# Mutations in a minibinder for fatty acid oxidation complex subunit alpha

The target was fatty acid oxidation complex subunit alpha from Enterobacterales.

Target sequence: MSFENALHEQRAKPSAFQLTIRPDNIGVITIDVPGEKVNTLKAEFVEQVNDVLIRAQQHPALEGLVIVSGKPDSFIAGADITMIAACTTAKEAETLAKKGQSTLAQIAAFQVPVVAAIHGACLGGGLELALACHGRVWLTG

Starting binder: MLELFRQKKSKLESLVKKSKNEEMKKKFYEFGDIIEKKLKKIEGDNSEEARKIRAEIFSMINFYSDMALYVASQ

This is the structural model for those sequences.
């Protein structure tokens, strides 16, 4: 897939995960759920994290990744209540956990250091994501 | 892990007990029982597969805790 096609797919589907590569070759992944005041874990995050990590790997000079929240007072404030309410069986919850774990494993195995820069509320699956990173820093909050 | 979960389960069930959302209470109780059953099945198993299953169970326990807070607010 060409770089132009990857950008087109990103624009056609709103994502909570945005990647910017700094001039010093540090990638910044910003978590910012569109249209909501806080970030909550959503089922679509599994695919969105995978896509953003693939894009980061396409920069061979990349020296590190920083994951930040675009929200003023939270990193990730727990699971989305719509996702909770939609789980009709324990099997569905198990499937979500397995998908989440595979995404966390991709972060943990990433070839360059990944650091979570945390401000505000970081609960449940947000803490899981931060712990999957290679490092963590807590910002003033 | 099993005994710590049993303590957490008891505490969260007490929190959820007063909820008016009977449908979600039922799902919550069922999910807690599934987690406990999975923990019993892997008790004492030190294989690499058991380690992966424990990571999945840990994520299920986090989701269970979020579910309890949601149900208790109903």
């Amino acid at each position: 897939m060409s770089f132009e096609n990857a950008l087109h797919e990103q624009r056609a589907k709103p994502s909570a995960f945005q990647l910017t590569i700094r001039p010093d070759n540090i990638g910044v992944i910003t978590i910012d759920v569109p249209g909501e005041k806080v970030n909550t874990l959503k089922a679509e995050f599994v695919e969105q994290v995978n896509d953003v990590l693939i894009r980061a790997q396409q920069h061979p000079a990349l020296e590190g990744l920083v994951i930040v929240s675009g929200k003023p007072d939270s990193f990730i404030a727990g699971a989305d209540i719509t996702m909770i309410a939609a789980c009709t069986t324990a099997k569905e919850a198990e499937t979500l956990a397995k998908k989440g774990q595979s995404t966390l494993a991709q972060i943990a195995a990433f070839q360059v250091p990944v650091v979570a820069a945390i401000h505000g509320a970081c609960l449940g699956g947000g803490l899981e994501l931060a712990l999957a990173c290679h490092g963590r820093v807590w910002l003033t909050g | 892990m099993l005994e710590l979960f049993r303590q957490k389960k008891s505490k969260l069930e007490s929190l959820v007990k007063k909820s008016k959302n009977e449908e979600m209470k039922k799902k919550f109780y069922e999910f807690g029982d599934i987690i406990e059953k999975k923990l019993k099945k892997i008790e004492g198993d030190n294989s690499e597969e058991a380690r992966k299953i424990r990571a999945e169970i840990f994520s299920m326990i986090n989701f269970y805790s979020d579910m309890a807070l949601y149900v208790a607010s109903q």

All structures and binding outcomes here were computed, and none was measured.

(1) K27S made a far better predicted binder. The lysine, on the binder's second helix, had rested against target T88. Serine hydrogen-bonded to that residue's backbone and also touched T89, suggesting that a shorter side chain suited this loop. This candidate became the best design so far.

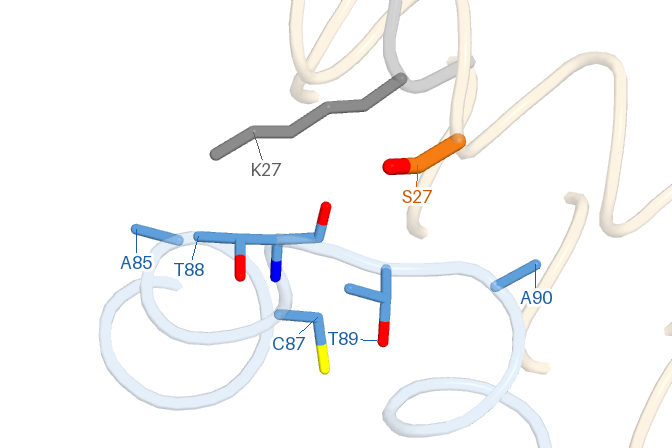
K27S beside target T88 and T89, with the old side chain gray, the new one orange and target residues blue. The close-ups each come from a single predicted structure, whose polar contacts are dashed; only those that persist from model to model count as bonds in the text.

(2) E23N+F31V+S59N greatly underperformed in silico and was dropped. Binder E23 had touched target T88, F31 had covered A90, A93 and E94, and S59 had hydrogen-bonded to Q101 and E128. No reliable complex emerged, and the blame could not be divided among the mutations.

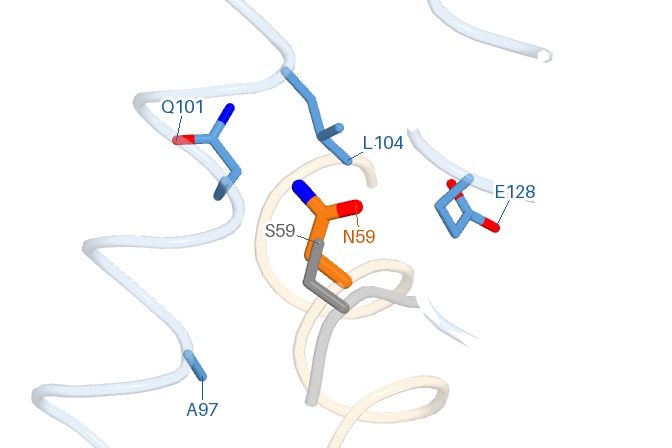
S59N with target A97, Q101, L104 and E128.

(3) E30Y+A55S was expected to hurt badly and was not kept. Binder E30 had only grazed target A90, as A55 had Q101. Such faint contacts did not explain why the candidate lacked a dependable pose.

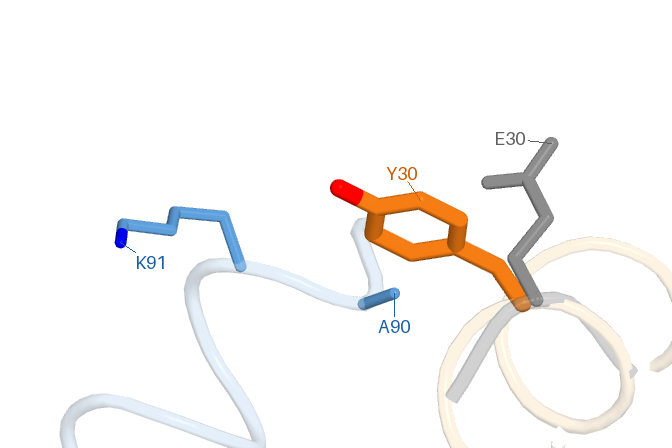
E30Y, overlaid on the earlier design's pose, near target A90 and K91.

(4) With F31R, the modelled interaction got much weaker, and the mutation was rejected. No credible arrangement was found once arginine replaced the ring lying across target A90, A93 and E94. Those small alanines offered a nonpolar surface, probably a poor place to bury a charge.

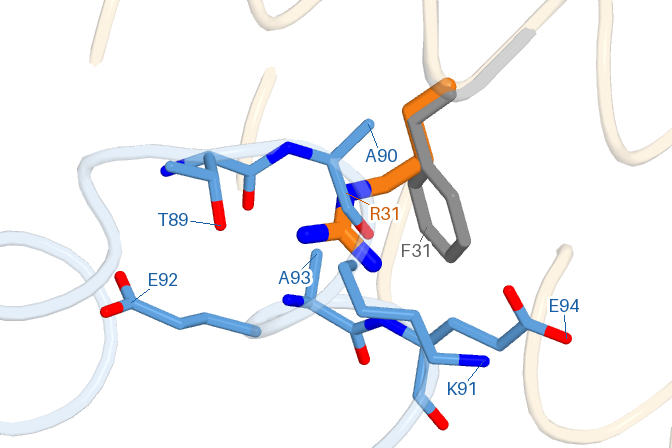
F31R, overlaid on the earlier design's pose, near target A90, A93 and E94.

(5) E22L left predicted binding about the same and was not adopted. Neither side chain made a lasting contact with the target from this second-helix position.

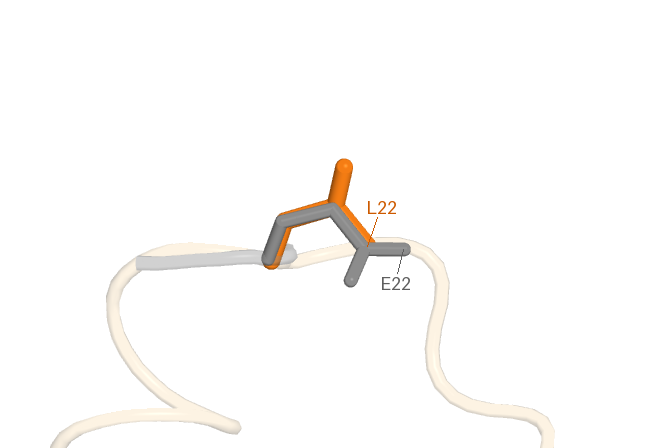
E22L, with no target residue close enough to draw.

(6) F31L+M67F+Y70R was a much poorer predicted binder and was discarded. Besides replacing the binder's F31 ring, it altered two third-helix residues: M67, against target I84, and Y70, over I81, I84 and A85. No trustworthy pose remained. Arginine seemed ill suited to that hydrophobic patch, but its effect was not isolated.

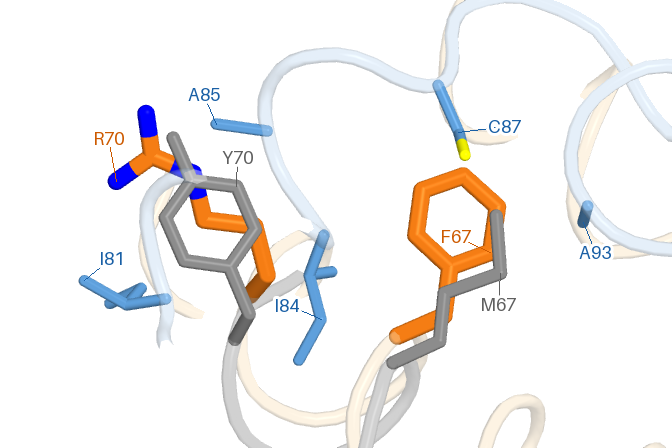
Y70R and M67F with target I81, I84, A85 and C87.

(7) D66W underperformed in silico, so the third-helix aspartate stayed. It had hydrogen-bonded to the backbone of target A79. Tryptophan lay against G78 and A79 without that bond, while binder F63 lost contact with A79 and M67 with I84. Added bulk apparently could not replace a polar partner for this loop.

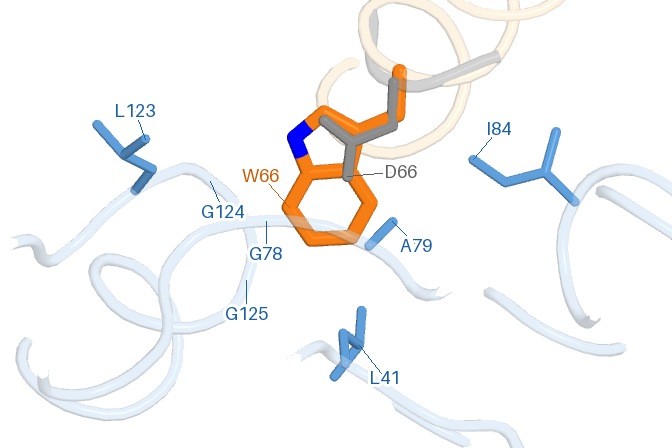
D66W beside target G78, A79 and G125.

(8) The modelled interaction got stronger with F28L+D66E, which became the best design so far. Binder position 28 had no persistent target contact before or after. Glutamate at 66 kept the hydrogen bond to the target's A79 backbone and also reached G78. Its extra length was a plausible cause, though it was not tested alone.

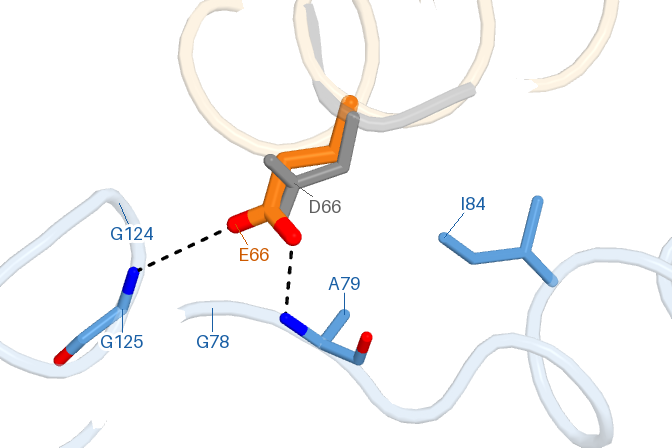
D66E beside target G78, A79 and G125.

(9) A55L made no appreciable difference in silico and was left out. The third-helix alanine had sat against target Q101, whereas leucine merely brushed it, so the larger side chain added no useful contact.

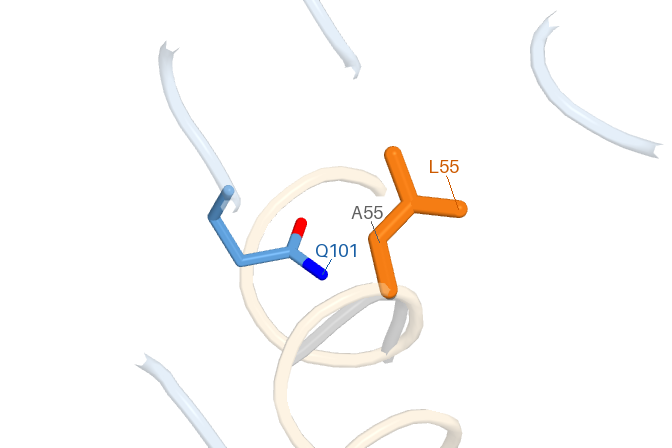
A55L beside target Q101.

(10) K38I+N62V was expected to hurt severely and was dropped. Binder K38 had formed a salt bridge with target E94, despite lying near the like-charged K98, and N62 had hydrogen-bonded to E128. Neither hydrophobic replacement could make those bonds, and either loss might explain the absence of a convincing complex.

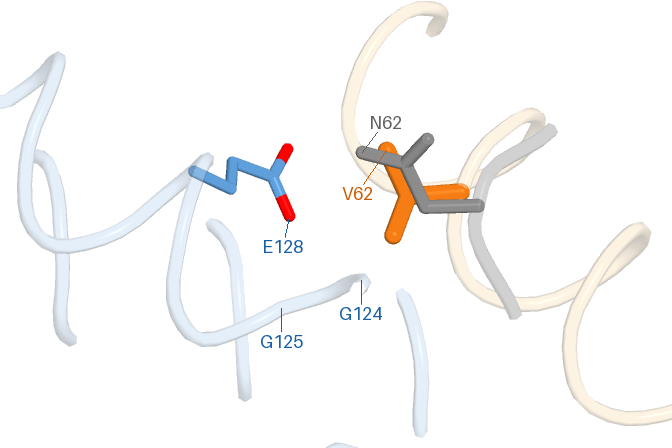
N62V with target G124, G125 and E128.

(11) S27I outperformed the best design so far in silico and took its place. Isoleucine gave up the hydrogen bond to the target's T88 backbone and nestled against T88 and T89. Binder I34, F63 and M67 gained contacts with target A90, L96 and C87, respectively, while M24 lost A85 and F31 lost A90. A snug fit at the loop evidently mattered more than the bond.

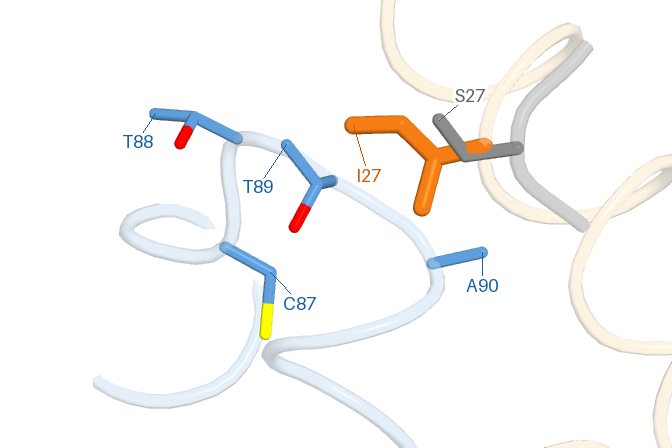
S27I beside target T88 and T89.

(12) F31L+E66A+M67F gave a far poorer predicted binder and was set aside. It removed the binder's ring over target A93 and E94, the carboxylate bonded to the A79 backbone, and the methionine against I84 and C87. The candidate could not be placed reliably, and no single cause could be assigned.

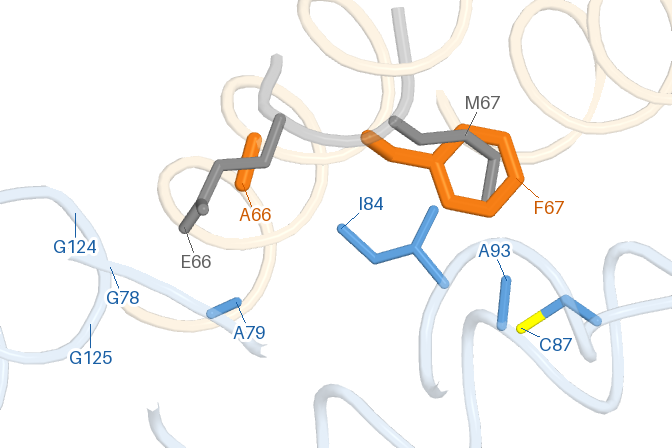
M67F and E66A with target G78, A79, I84 and C87.

(13) L39A+F63L+L69S was expected to help, and all three mutations were carried forward. Only binder position 63, on the third helix, steadily touched the target. Phenylalanine had met I84, C87, A93 and L96, whereas leucine met A93, L96 and A97. It may have fitted that target helix more closely, although the other two mutations could have acted indirectly.

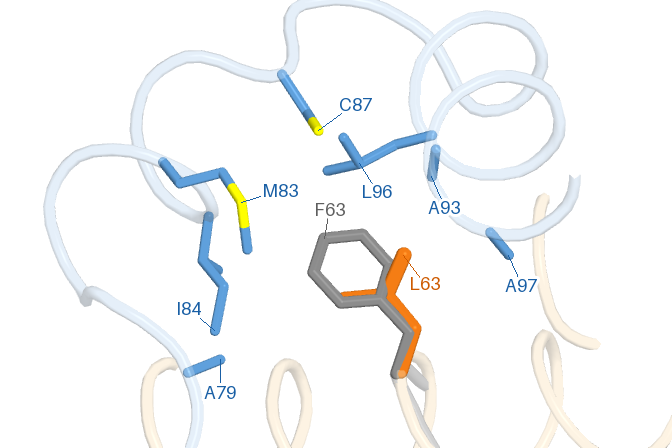
F63L among target I84, C87, A93, L96 and A97.

(14) With I27L+E66L+M67V, the modelled interaction got weaker, and the candidate was rejected. Binder L27 added contacts with target C87 and A90. However, L66 could not make the glutamate's hydrogen bonds to the backbones of A79 and now G125, and the shorter V67 kept I84 but lost C87. These losses may have outweighed the gain.

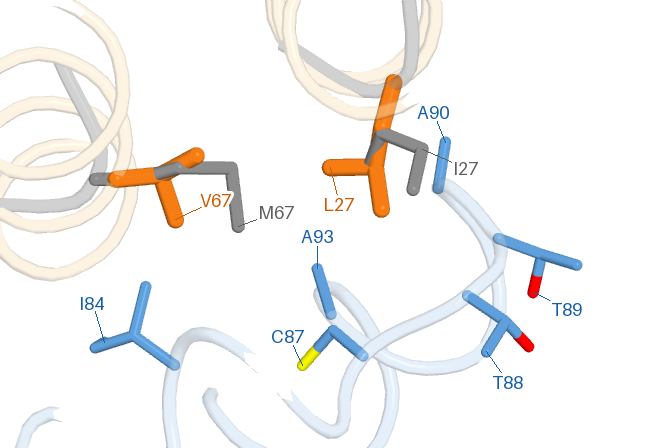
I27L and M67V with target I84, C87, T88, T89 and A90.

(15) L63E was a much poorer predicted binder, so leucine was retained. Glutamate left target A93, L96 and A97, instead hydrogen-bonding to the A79 backbone and touching G124. Binder A55, E56 and N62 also lost close contact with target Q101, K98 and E128, respectively. A charge probably could not be accommodated in the leucine's hydrophobic site, and the binder shifted.

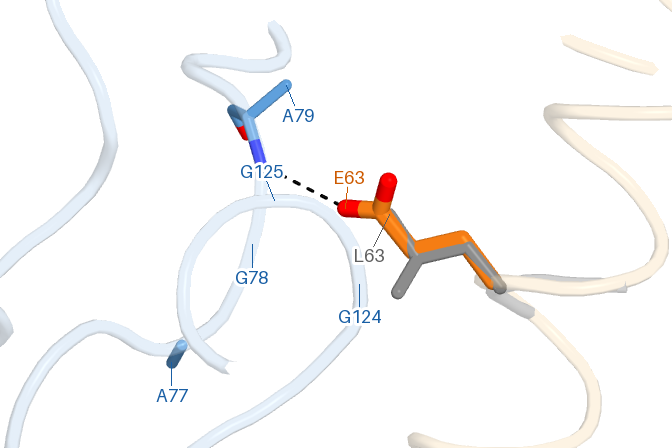
L63E, with the old binder overlaid on the new pose, near target A79 and G124.

(16) E66F underperformed in silico and was not kept. The ring touched target A79, I81 and I84, but the hydrogen bonds to the A79 and G125 backbones disappeared. As with tryptophan, hydrophobic contact seemed a poor exchange for satisfying these loops.

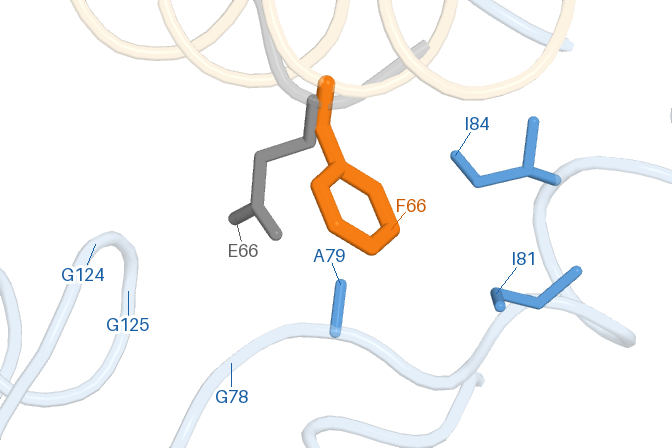
E66F with target A79, I81, I84 and G125.

(17) I34D+M67L was expected to hurt and was discarded. Binder I34 had leaned on target A90, whereas aspartate brought a negative charge near E94. Leucine at 67 scarcely reached target I84 and lost C87. Repulsion, looser packing or both could have been responsible.

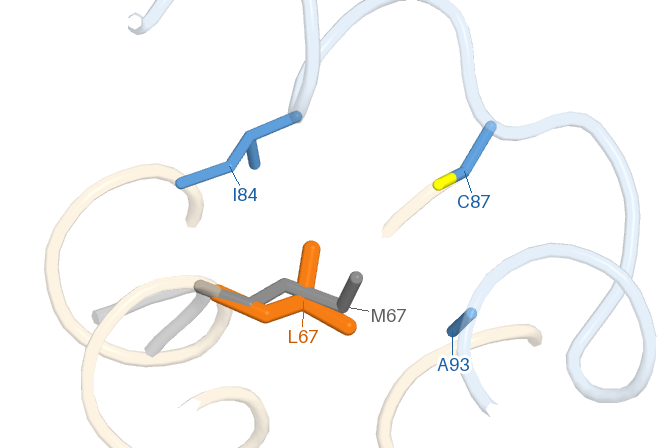
M67L with target I84, C87 and A93.

(18) The modelled interaction got far weaker with I27V+E56K+E66F, which was dropped. Binder V27 still touched target T88 and T89, but F66 again lacked the backbone hydrogen bonds. Binder E56 had lain against target K98, while lysine met Q101 instead, possibly avoiding the like charge. The setback exceeded that of E66F alone, suggesting a further cost from one or both of the other mutations.

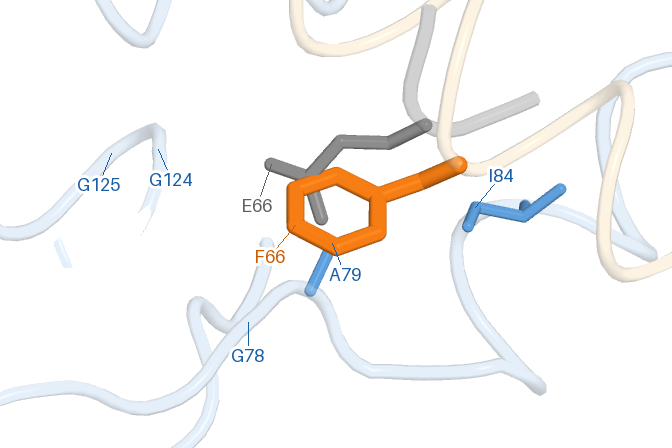
E66F with target G78, A79 and G125.

(19) M24F+E30L+F31S underperformed by a wide margin in silico and was rejected. Binder M24 had contacted target I84, E30 had skimmed A90, and F31 had covered A93 and E94. Like every other candidate lacking F31, it had no dependable pose, although the other two mutations may have contributed.

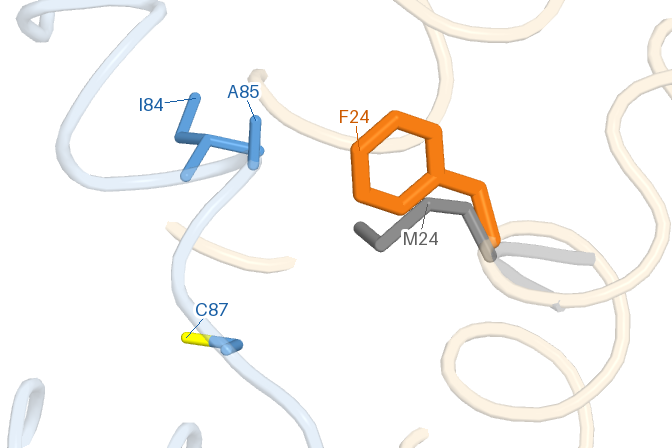
M24F, overlaid on the earlier design's pose, near target I84, A85 and C87.

Candidate 13 was the best design overall, a far better predicted binder than the start, with a confidently modelled interface. It carried K27I+F28L+L39A+F63L+D66E+L69S.

Final binder: MLELFRQKKSKLESLVKKSKNEEMKKILYEFGDIIEKKAKKIEGDNSEEARKIRAEIFSMINLYSEMASYVASQ

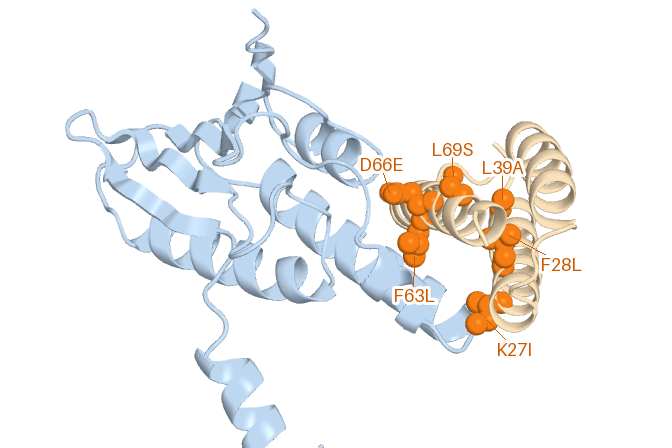
The final complex, with the target pale blue, the binder pale orange and side chains that differ from the start as orange spheres.

The predictions favored a hydrophobic center built from the binder's second and third helices. Binder F31 covered target A93 and E94, L63 met A93, L96 and A97, and M60 lay alongside. Isoleucine was preferred to serine or lysine at binder position 27, against target T88 and T89. Binder M24, M67 and Y70 gathered around target I84, and I34 covered A90, though none of these was varied alone.

Around that center, the predictions favored specific polar partners. Binder position 66 suited a carboxylate, with glutamate reaching the target's A79 and G125 backbones. The best design also kept binder S59 and N62 bonded to target E128, S59 to Q101, and K38 to E94, with E56 beside K98. Evidence for these came only from combined mutations.

The clearest things to avoid were arginine at binder position 31, glutamate at 63 and aromatic rings at 66. Leucine at 22 or 55 brought no predicted gain.